# Side-chain edits to a minibinder for a DUF411 protein

The target is a bacterial DUF411 domain-containing protein.

Target sequence: MLRRDALRFLTLSWLTIPFGAASAKDKTLIEVWKSPSCGCCKDWVTHLEANGFKVAVNDTGNNSVRSQAGMPQKYGSCHTGIIEGYVIEGHVPADDIRKLLALKPDAVGLSVPGMPVGAPGMDGPDYQGRQDPFDVLLIVGEEHTVFSSYHKN

Starting minibinder sequence: QSEYEYRFYFIRISRVQGIPEAEIRRLFRESGGDPEAFARLMARKLRALGVSLERIRRILETNFRAVSSAEIERILRELQ

Here is the predicted structure of the unmutated complex.
């Protein structure tokens, strides 16, 4: 004697939801602290502006804001940016800032420690196309992971 | 001055967790500016919003540097 259950197949249809056009938004503001005479810092600001950021500059140095925002000294550089509460320390590429803001990790922010040649703002004609390898670090508490790598071979 | 020192954390937490900045500042004032009390109030708020204990740990470790790991673990045990 065969028992047959009528199995009602519930199919989840693939709904193709057309995305409307992406809303135009005002440029995202990044606040930057640097010394008044820092040329590579100014060049980094130019890089951000060329890549769709609005920048407000504070020419009062960056040591205080780095400390207050919780970026450990060992990850320090010549300028400190603040964008949506994240710390952007040093010559971080604009693409990595956008990735950070899309991911919204539970982190302090990003750092490129020091001034590696070939990073944005360290890549003007005086460097003659030299590109040293560097990492962009994701800072979590007092430690880091590698967020992106450039010029590695 | 203590509220000013926390201003970037208020913005970050607000953007990441969707808590209005005014509510975060209210919790800070309720704490009297005490780091552990503020961390405890924030952790309770996050838990009430359905944030997992492991994610709350990460948020506290990242944004409450004056609060020790032992204090954070105590706070998390209270939320279980």
């Amino acid at each position: 004697m065969l028992r047959r259950d009528a199995l009602r197949f519930l199919t989840l249809s693939w709904l193709t939801i057309p995305f409307g056009a992406a809303s135009a938004k005002d440029k995202t503001l990044i606040e930057v602290w640097k010394s008044p005479s820092c040329g590579c810092c100014k060049d980094w600001v130019t890089h951000l502006e060329a890549n769709g950021f609005k920048v407000a500059v504070n020419d009062t140095g960056n040591n205080s804001v780095r400390s207050q925002a919780g970026m450990p000294q060992k990850y320090g550089s010549c300028h400190t940016g603040i964008i949506e509460g994240y710390v952007i320390e040093g010559h971080v590429p604009a693409d990595d800032i956008r990735k950070l803001l899309a991911l919204k990790p539970d982190a302090v922010g990003l750092s490129v420690p020091g001034m590696p040649v070939g990073a944005p703002g360290m890549d003007g004609p005086d460097y003659q196309g030299r590109q040293d390898p560097f990492d962009v670090l994701l800072i979590v508490g007092e430690e880091h992971t590698v967020f992106s790598s450039y010029h590695k071979n | 001055q203590s509220e000013y020192e926390y201003r970037f954390y208020f913005i970050r937490i607000s953007r990441v967790q969707g808590i209005p900045e005014a509510e975060i500042r209210r919790l800070f004032r309720e704490s009297g500016g005490d780091p552990e009390a503020f961390a405890r109030l924030m952790a309770r708020k996050l838990r009430a919003l359905g944030v997992s204990l492991e994610r709350i740990r990460r948020i506290l470790e990242t944004n409450f540097r004056a609060v020790s790991s032992a204090e954070i673990e105590r706070i998390l045990r209270e939320l279980q």

All structures and binding effects described here are computed, not measured.

## 1. R12L

R12L is expected to reduce affinity sharply, so the starting design remains the parent, the best design so far and the basis for the next edit. In the binder's first helix, Arg12 hydrogen-bonds to the backbone of target Gly85 and lies against target Gly85, Tyr86 and Val108. With leucine, the candidate has no reliably predicted binding position. Leucine's side chain is shorter and cannot donate a hydrogen bond, and either difference could matter.

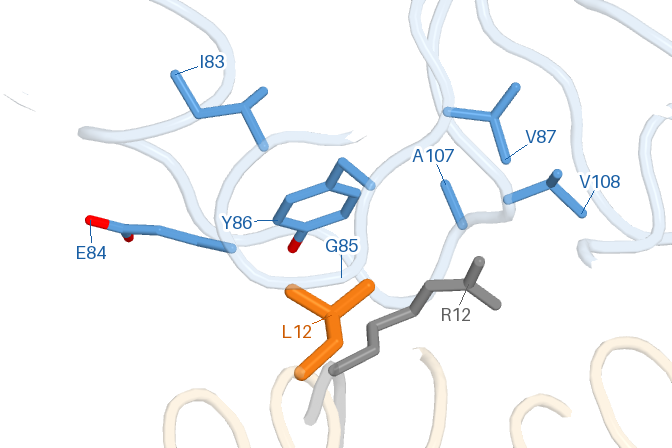
R12L laid onto the parent's pose near target Gly85, Tyr86 and Val108, with the old side chain gray, the new one orange and target residues blue. In every panel, a dashed line is a polar contact in that particular model; the description keeps to bonds found in a majority of the models.

## 2. R15Y

R15Y is expected to enhance affinity greatly, and this candidate becomes the parent. Arg15, in the binder's first helix, rests only against target Glu84. Tyrosine keeps that contact, adds target Tyr86, Leu101 and Lys104, and hydrogen-bonds to the Leu101 backbone. The gain probably comes from pairing a broad, rigid ring for packing with a hydroxyl that reaches the target's main chain.

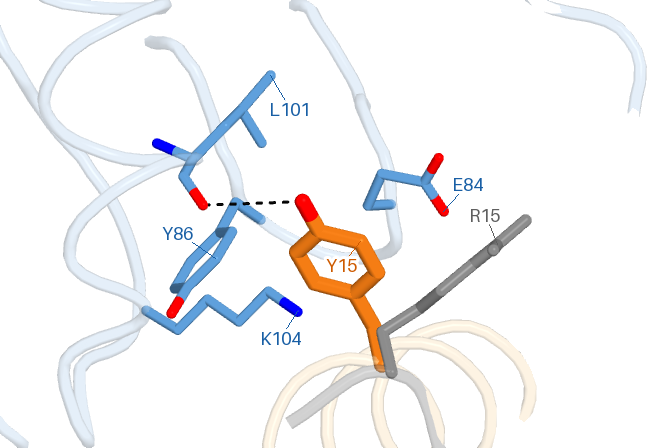
R15Y with target Glu84, Tyr86, Leu101 and Lys104.

## 3. Y15Q

With Y15Q, affinity is expected to fall steeply, and the parent keeps its tyrosine. Glutamine touches only target Glu84, giving up the ring's other partners and the bond to target Leu101. Nearby, binder Val16 leaves target Tyr86. Binder Phe8 and Arg12 pick up contacts with target Gln68 and Val108, respectively, but these apparently do not compensate.

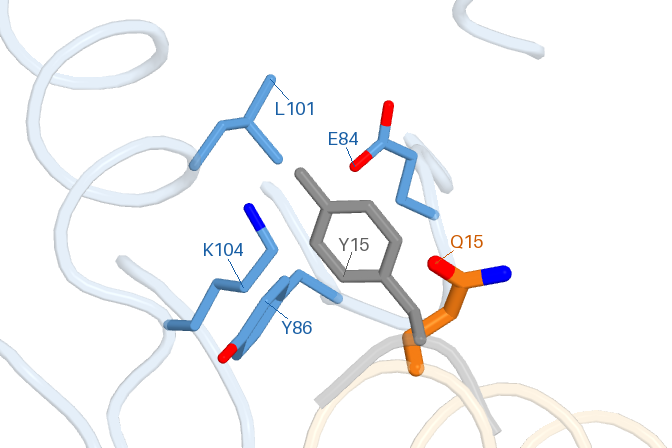
Y15Q with target Glu84, Tyr86, Leu101 and Lys104.

## 4. R12I

R12I is expected to reduce affinity by a wide margin and is dropped. In this parent, binder Arg12 hydrogen-bonds to the backbones of target Gly85 and Val108. Isoleucine's side chain can make neither bond, and no dependable complex emerges. As with leucine, a hydrocarbon side chain seems a poor match for these polar backbone groups.

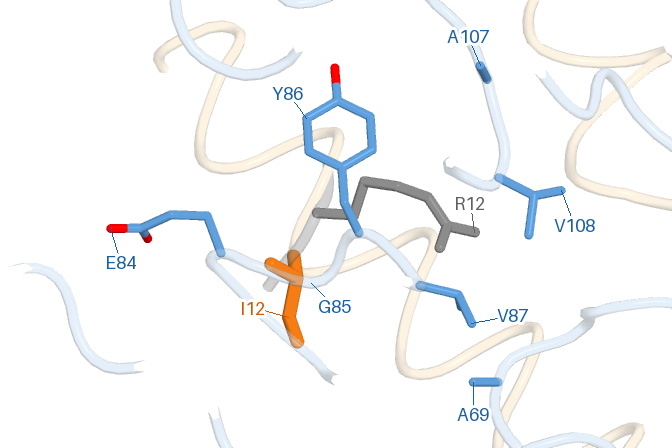
R12I laid onto the parent's pose beside target Gly85, Tyr86 and Val108.

## 5. F8M

A large reduction in affinity is expected from F8M, so the parent stands. Phe8, in the binder's first helix, sits on a hydrophobic patch formed by target Trp33, Val65, Ala69 and Ile82. The methionine candidate cannot be placed on the target with confidence. Methionine is also nonpolar, which suggests that the patch favors the flat shape and rigidity of the ring.

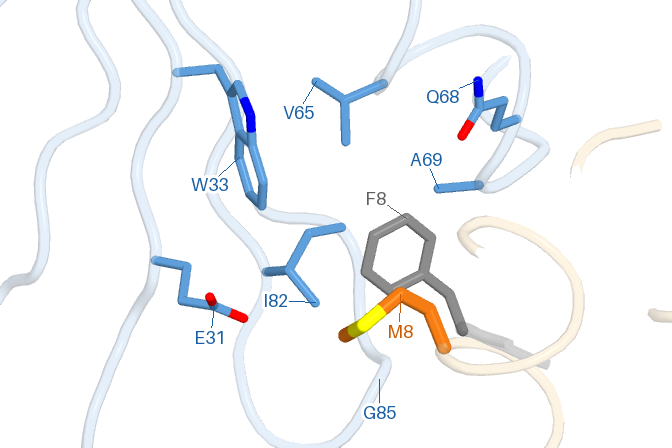
F8M laid onto the parent's pose among target Trp33, Val65, Ala69 and Ile82.

## 6. Y15M

Y15M is expected to reduce affinity greatly and is not kept. Methionine has neither the ring that binder Tyr15 sets against target Tyr86 and Lys104 nor a hydroxyl for the target's Leu101 backbone. These are plausible causes, though the candidate's predicted placement is too uncertain to show what methionine does instead.

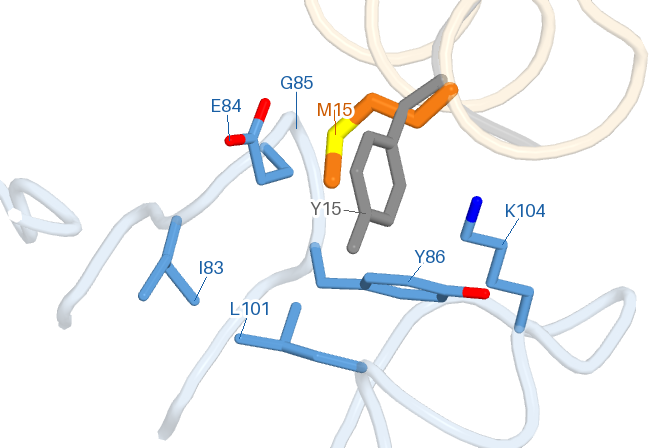
Y15M laid onto the parent's pose near target Glu84, Tyr86, Leu101 and Lys104.

## 7. Y4A

Y4A is expected to leave affinity about the same, and the parent is retained. Tyr4, near the start of the binder's first helix, only grazes target Gln68. In the candidate, that glutamine hydrogen-bonds to the backbone of binder Ala4 and touches binder Phe8, while losing its bond to binder Arg7. The ring at position 4 appears dispensable.

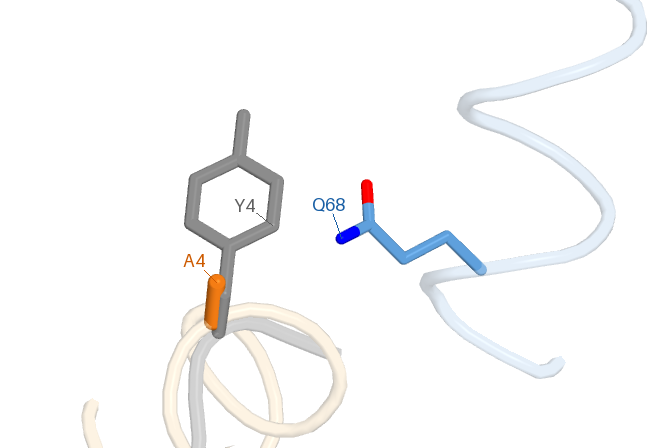
Y4A beside target Gln68.

## 8. Y15L

Affinity is expected to drop sharply with Y15L, which is set aside. Binder Tyr15 spans target Glu84, Tyr86, Leu101 and Lys104, whereas the leucine candidate finds no convincing binding position. Taken with methionine, this suggests that hydrophobicity alone cannot replace tyrosine's reach and polar tip.

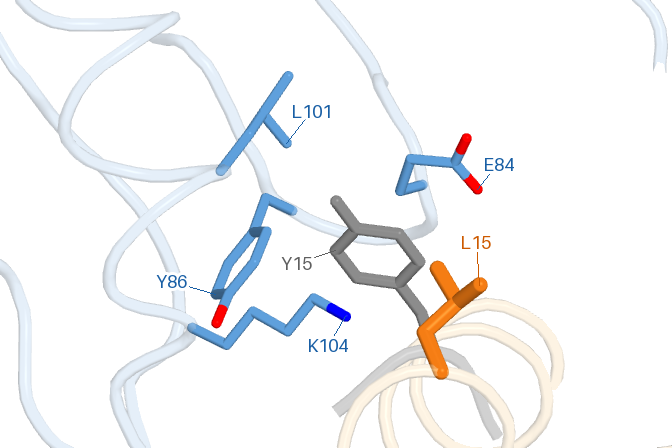
Y15L laid onto the parent's pose near target Glu84, Tyr86, Leu101 and Lys104.

## 9. R55K

Little change in affinity is expected from R55K, so the parent keeps arginine. Arg55, in the binder's fourth helix, forms a salt bridge with target Asp106. Lysine preserves it, although binder Arg58 loses its own bridge to the same aspartate. Either positively charged side chain seems adequate at position 55.

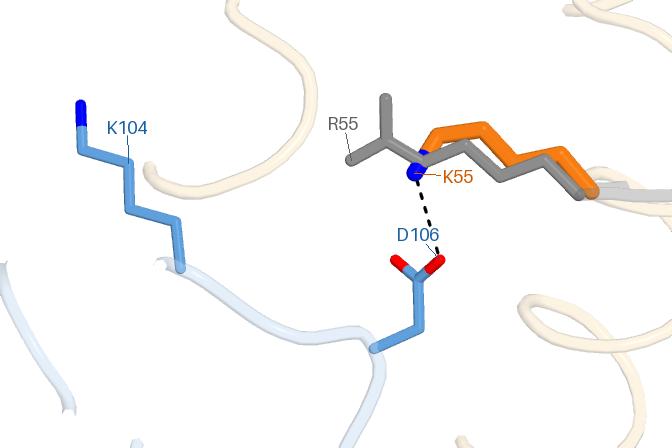
R55K with target Lys104 and Asp106.

## 10. R65N

R65N is expected to have little effect on affinity and is not carried forward. From a binder loop, Arg65 hydrogen-bonds to the backbone of target Gly70 and forms a salt bridge with target Glu142. Asparagine merely brushes target Ser67 and Gly70. Elsewhere, binder Arg12 gains packing against target Val108, and binder Arg58 loses its bridge to target Asp106. The contacts do not readily explain the neutral result, though polar interactions can be worth little when water competes for them.

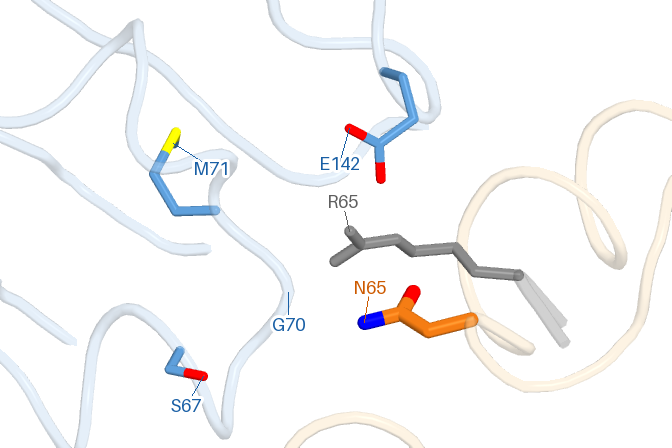
R65N with target Ser67, Gly70 and Glu142.

## 11. I11Q

I11Q is expected to enhance affinity, and it joins R15Y in the new parent. Ile11, in the binder's first helix, lies against target Glu84 and Gly85. Glutamine keeps both contacts and adds a hydrogen bond to that glycine's backbone. Glycine leaves its main chain accessible, so the likely benefit is an amide that engages it without sacrificing packing.

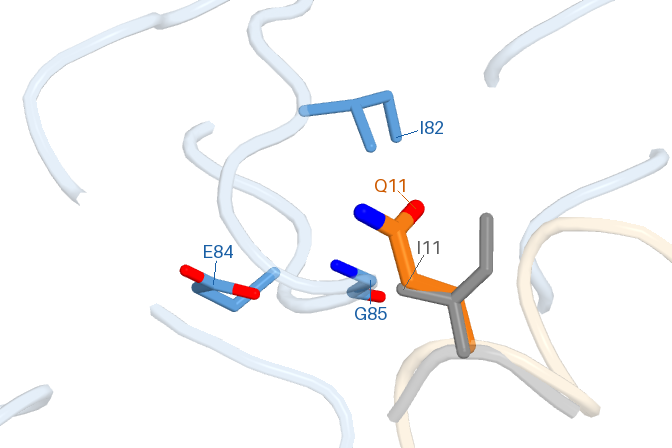
I11Q with target Ile82, Glu84 and Gly85.

## 12. Q17A

Affinity is expected to hold roughly steady with Q17A, and the parent is unchanged. Gln17, in the binder's first helix, hydrogen-bonds to target Asp106, while alanine makes no lasting contact. The bond seems to add little, perhaps because the binder's fourth helix also engages this aspartate.

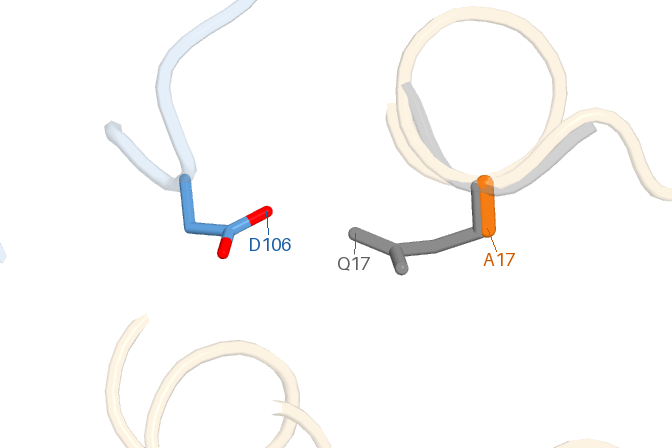
Q17A beside target Asp106.

## 13. Y15V

Y15V is expected to reduce affinity severely, so tyrosine stays. Valine still touches target Glu84 and Lys104 but loses target Tyr86 and Leu101, including the backbone hydrogen bond. It is probably too short to span this site, and its branching close to the backbone is generally unfavorable in a helix.

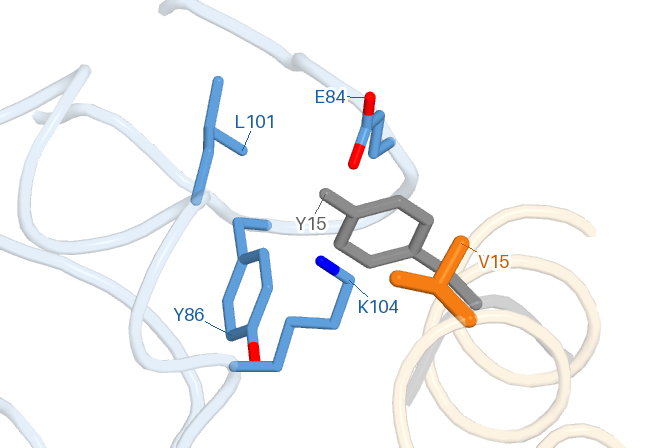
Y15V with target Glu84, Tyr86, Leu101 and Lys104.

## 14. V16Y

V16Y is expected to reduce affinity and is not adopted. Val16, in the binder's first helix, rests on target Tyr86, and tyrosine extends that contact to target Lys104 and Asp106. Binder Thr62 also gains a bond to the backbone of target Gly141, while binder Gln11 loses its packing against target Glu84. The contacts give no clear explanation, although the larger ring may disturb the fit of its neighbors.

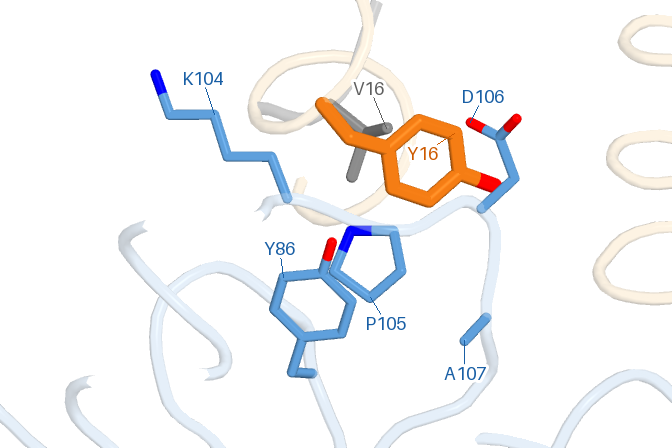
V16Y with target Tyr86, Lys104 and Asp106.

## 15. T62W

Lower affinity is expected with T62W, so the parent keeps threonine. Thr62, in the binder's fourth helix, fits against Ala107 and Val108 on a target strand. Tryptophan instead contacts target Asp106, Val140 and Gly141. The indole may be too bulky for threonine's spot, and its new partners apparently do not repay the loss.

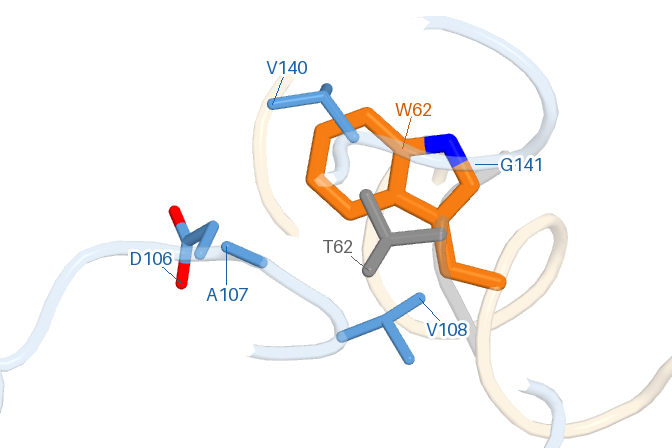
T62W with target Asp106, Ala107, Val108, Val140 and Gly141.

## 16. Y9V

Y9V is expected to enhance affinity, making this candidate the parent. Tyr9, in the binder's first helix, lies against target Ala69 and Gly70, whereas valine only skims target Gln68. Lost contact does not itself explain a gain. One possibility is that removing the ring lets the helix settle better against the target.

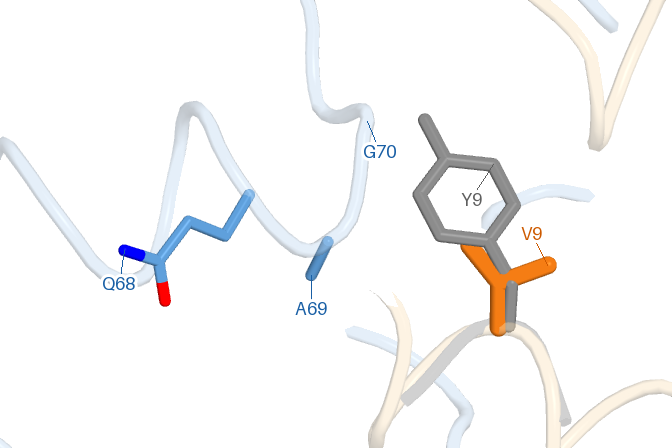
Y9V with target Gln68, Ala69 and Gly70.

## 17. R12T

R12T is expected to reduce affinity greatly and is discarded. Binder Arg12 now hydrogen-bonds to the backbones of target Ala69 and Gly85 while lying against target Gly85, Tyr86 and Val108. Threonine yields no trustworthy model of the complex. It is polar but short, so this site probably needs arginine's reach as well as its hydrogen-bond donors.

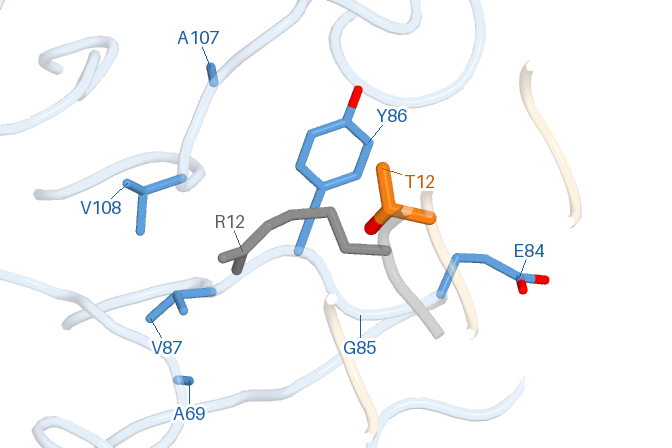
R12T laid onto the parent's pose near target Ala69, Gly85, Tyr86 and Val108.

## 18. E5S

E5S is expected to leave affinity essentially unchanged, and the parent stands. Glu5, early in the binder's first helix, touches target Gln68, and serine does the same. Neither glutamate's length nor its charge appears important for this contact.

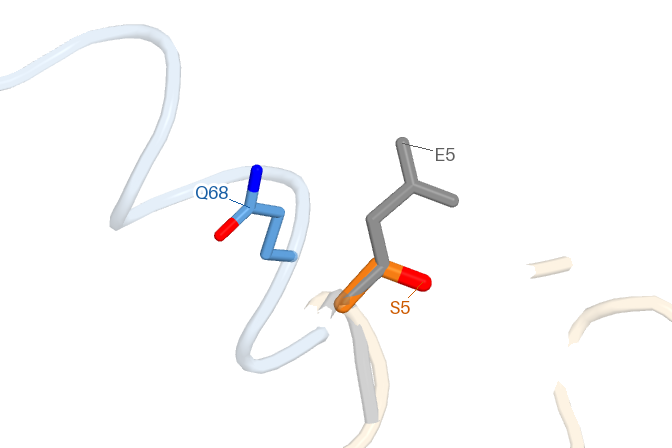
E5S beside target Gln68.

## 19. R65D

A steep loss of affinity is expected from R65D, which is not kept. In this parent, binder Arg65 hydrogen-bonds to the backbones of target Gly70 and Gly141, rests against target Pro72 and forms a salt bridge with target Glu142. The aspartate candidate has no well-defined binding position. Similarly sized asparagine is tolerated in an earlier parent, so repulsion from target Glu142 is a likelier cause than the loss of arginine alone, though the different parents make the comparison imperfect.

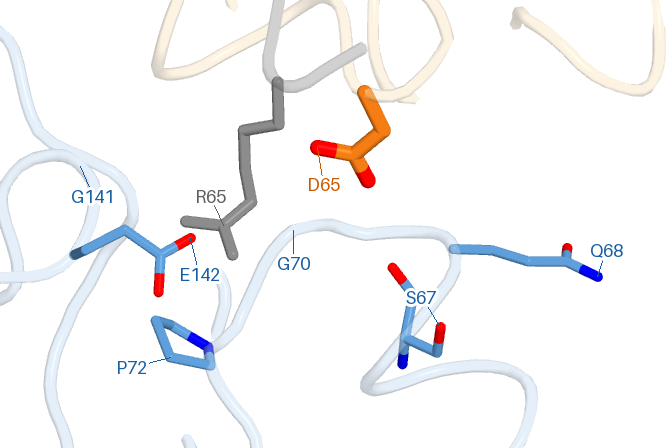
R65D laid onto the parent's pose near target Gly70, Pro72, Gly141 and Glu142.

## The best design

The best design overall is candidate 16, carrying Y9V+I11Q+R15Y. Together these edits are expected to enhance affinity greatly over the starting design, and the interface is predicted with confidence.

Final sequence: QSEYEYRFVFQRISYVQGIPEAEIRRLFRESGGDPEAFARLMARKLRALGVSLERIRRILETNFRAVSSAEIERILRELQ

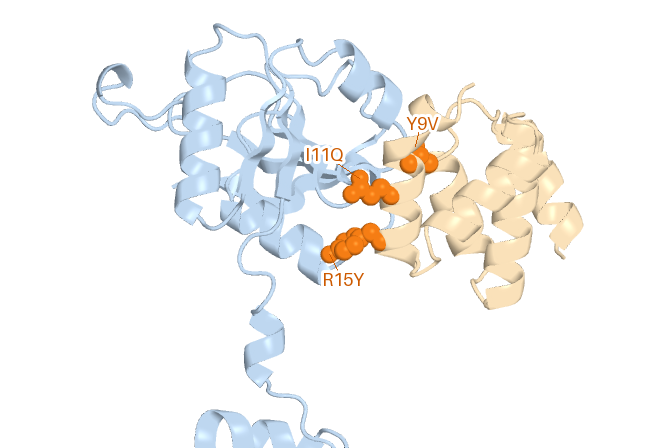
The whole final complex, with the target pale blue, the binder pale orange and the side chains of Y9V+I11Q+R15Y as orange spheres.

## What this target wants from a binder

The predictions favor an interface carried by binder positions 8, 12 and 15 in the first helix. Position 8 suits an aromatic ring against target Trp33, Val65, Ala69 and Ile82. Position 12 favors arginine, which reaches the target backbone at Gly85 while packing against target Tyr86. Position 15 favors tyrosine, with its ring among target Glu84, Tyr86 and Lys104 and its hydroxyl at the target's Leu101 backbone.

Around these anchors, the predictions prefer glutamine at binder position 11, for another bond to target Gly85, and compact side chains at positions 9, 16 and 62. Either arginine or lysine at position 55 pairs with target Asp106, while binder positions 4, 5 and 17 tolerate the smaller residues tried.

The predictions disfavor methionine at binder position 8, shorter side chains at 12, nonaromatic ones at 15, bulky rings at 9, 16 and 62, and a negative charge at 65 near target Glu142.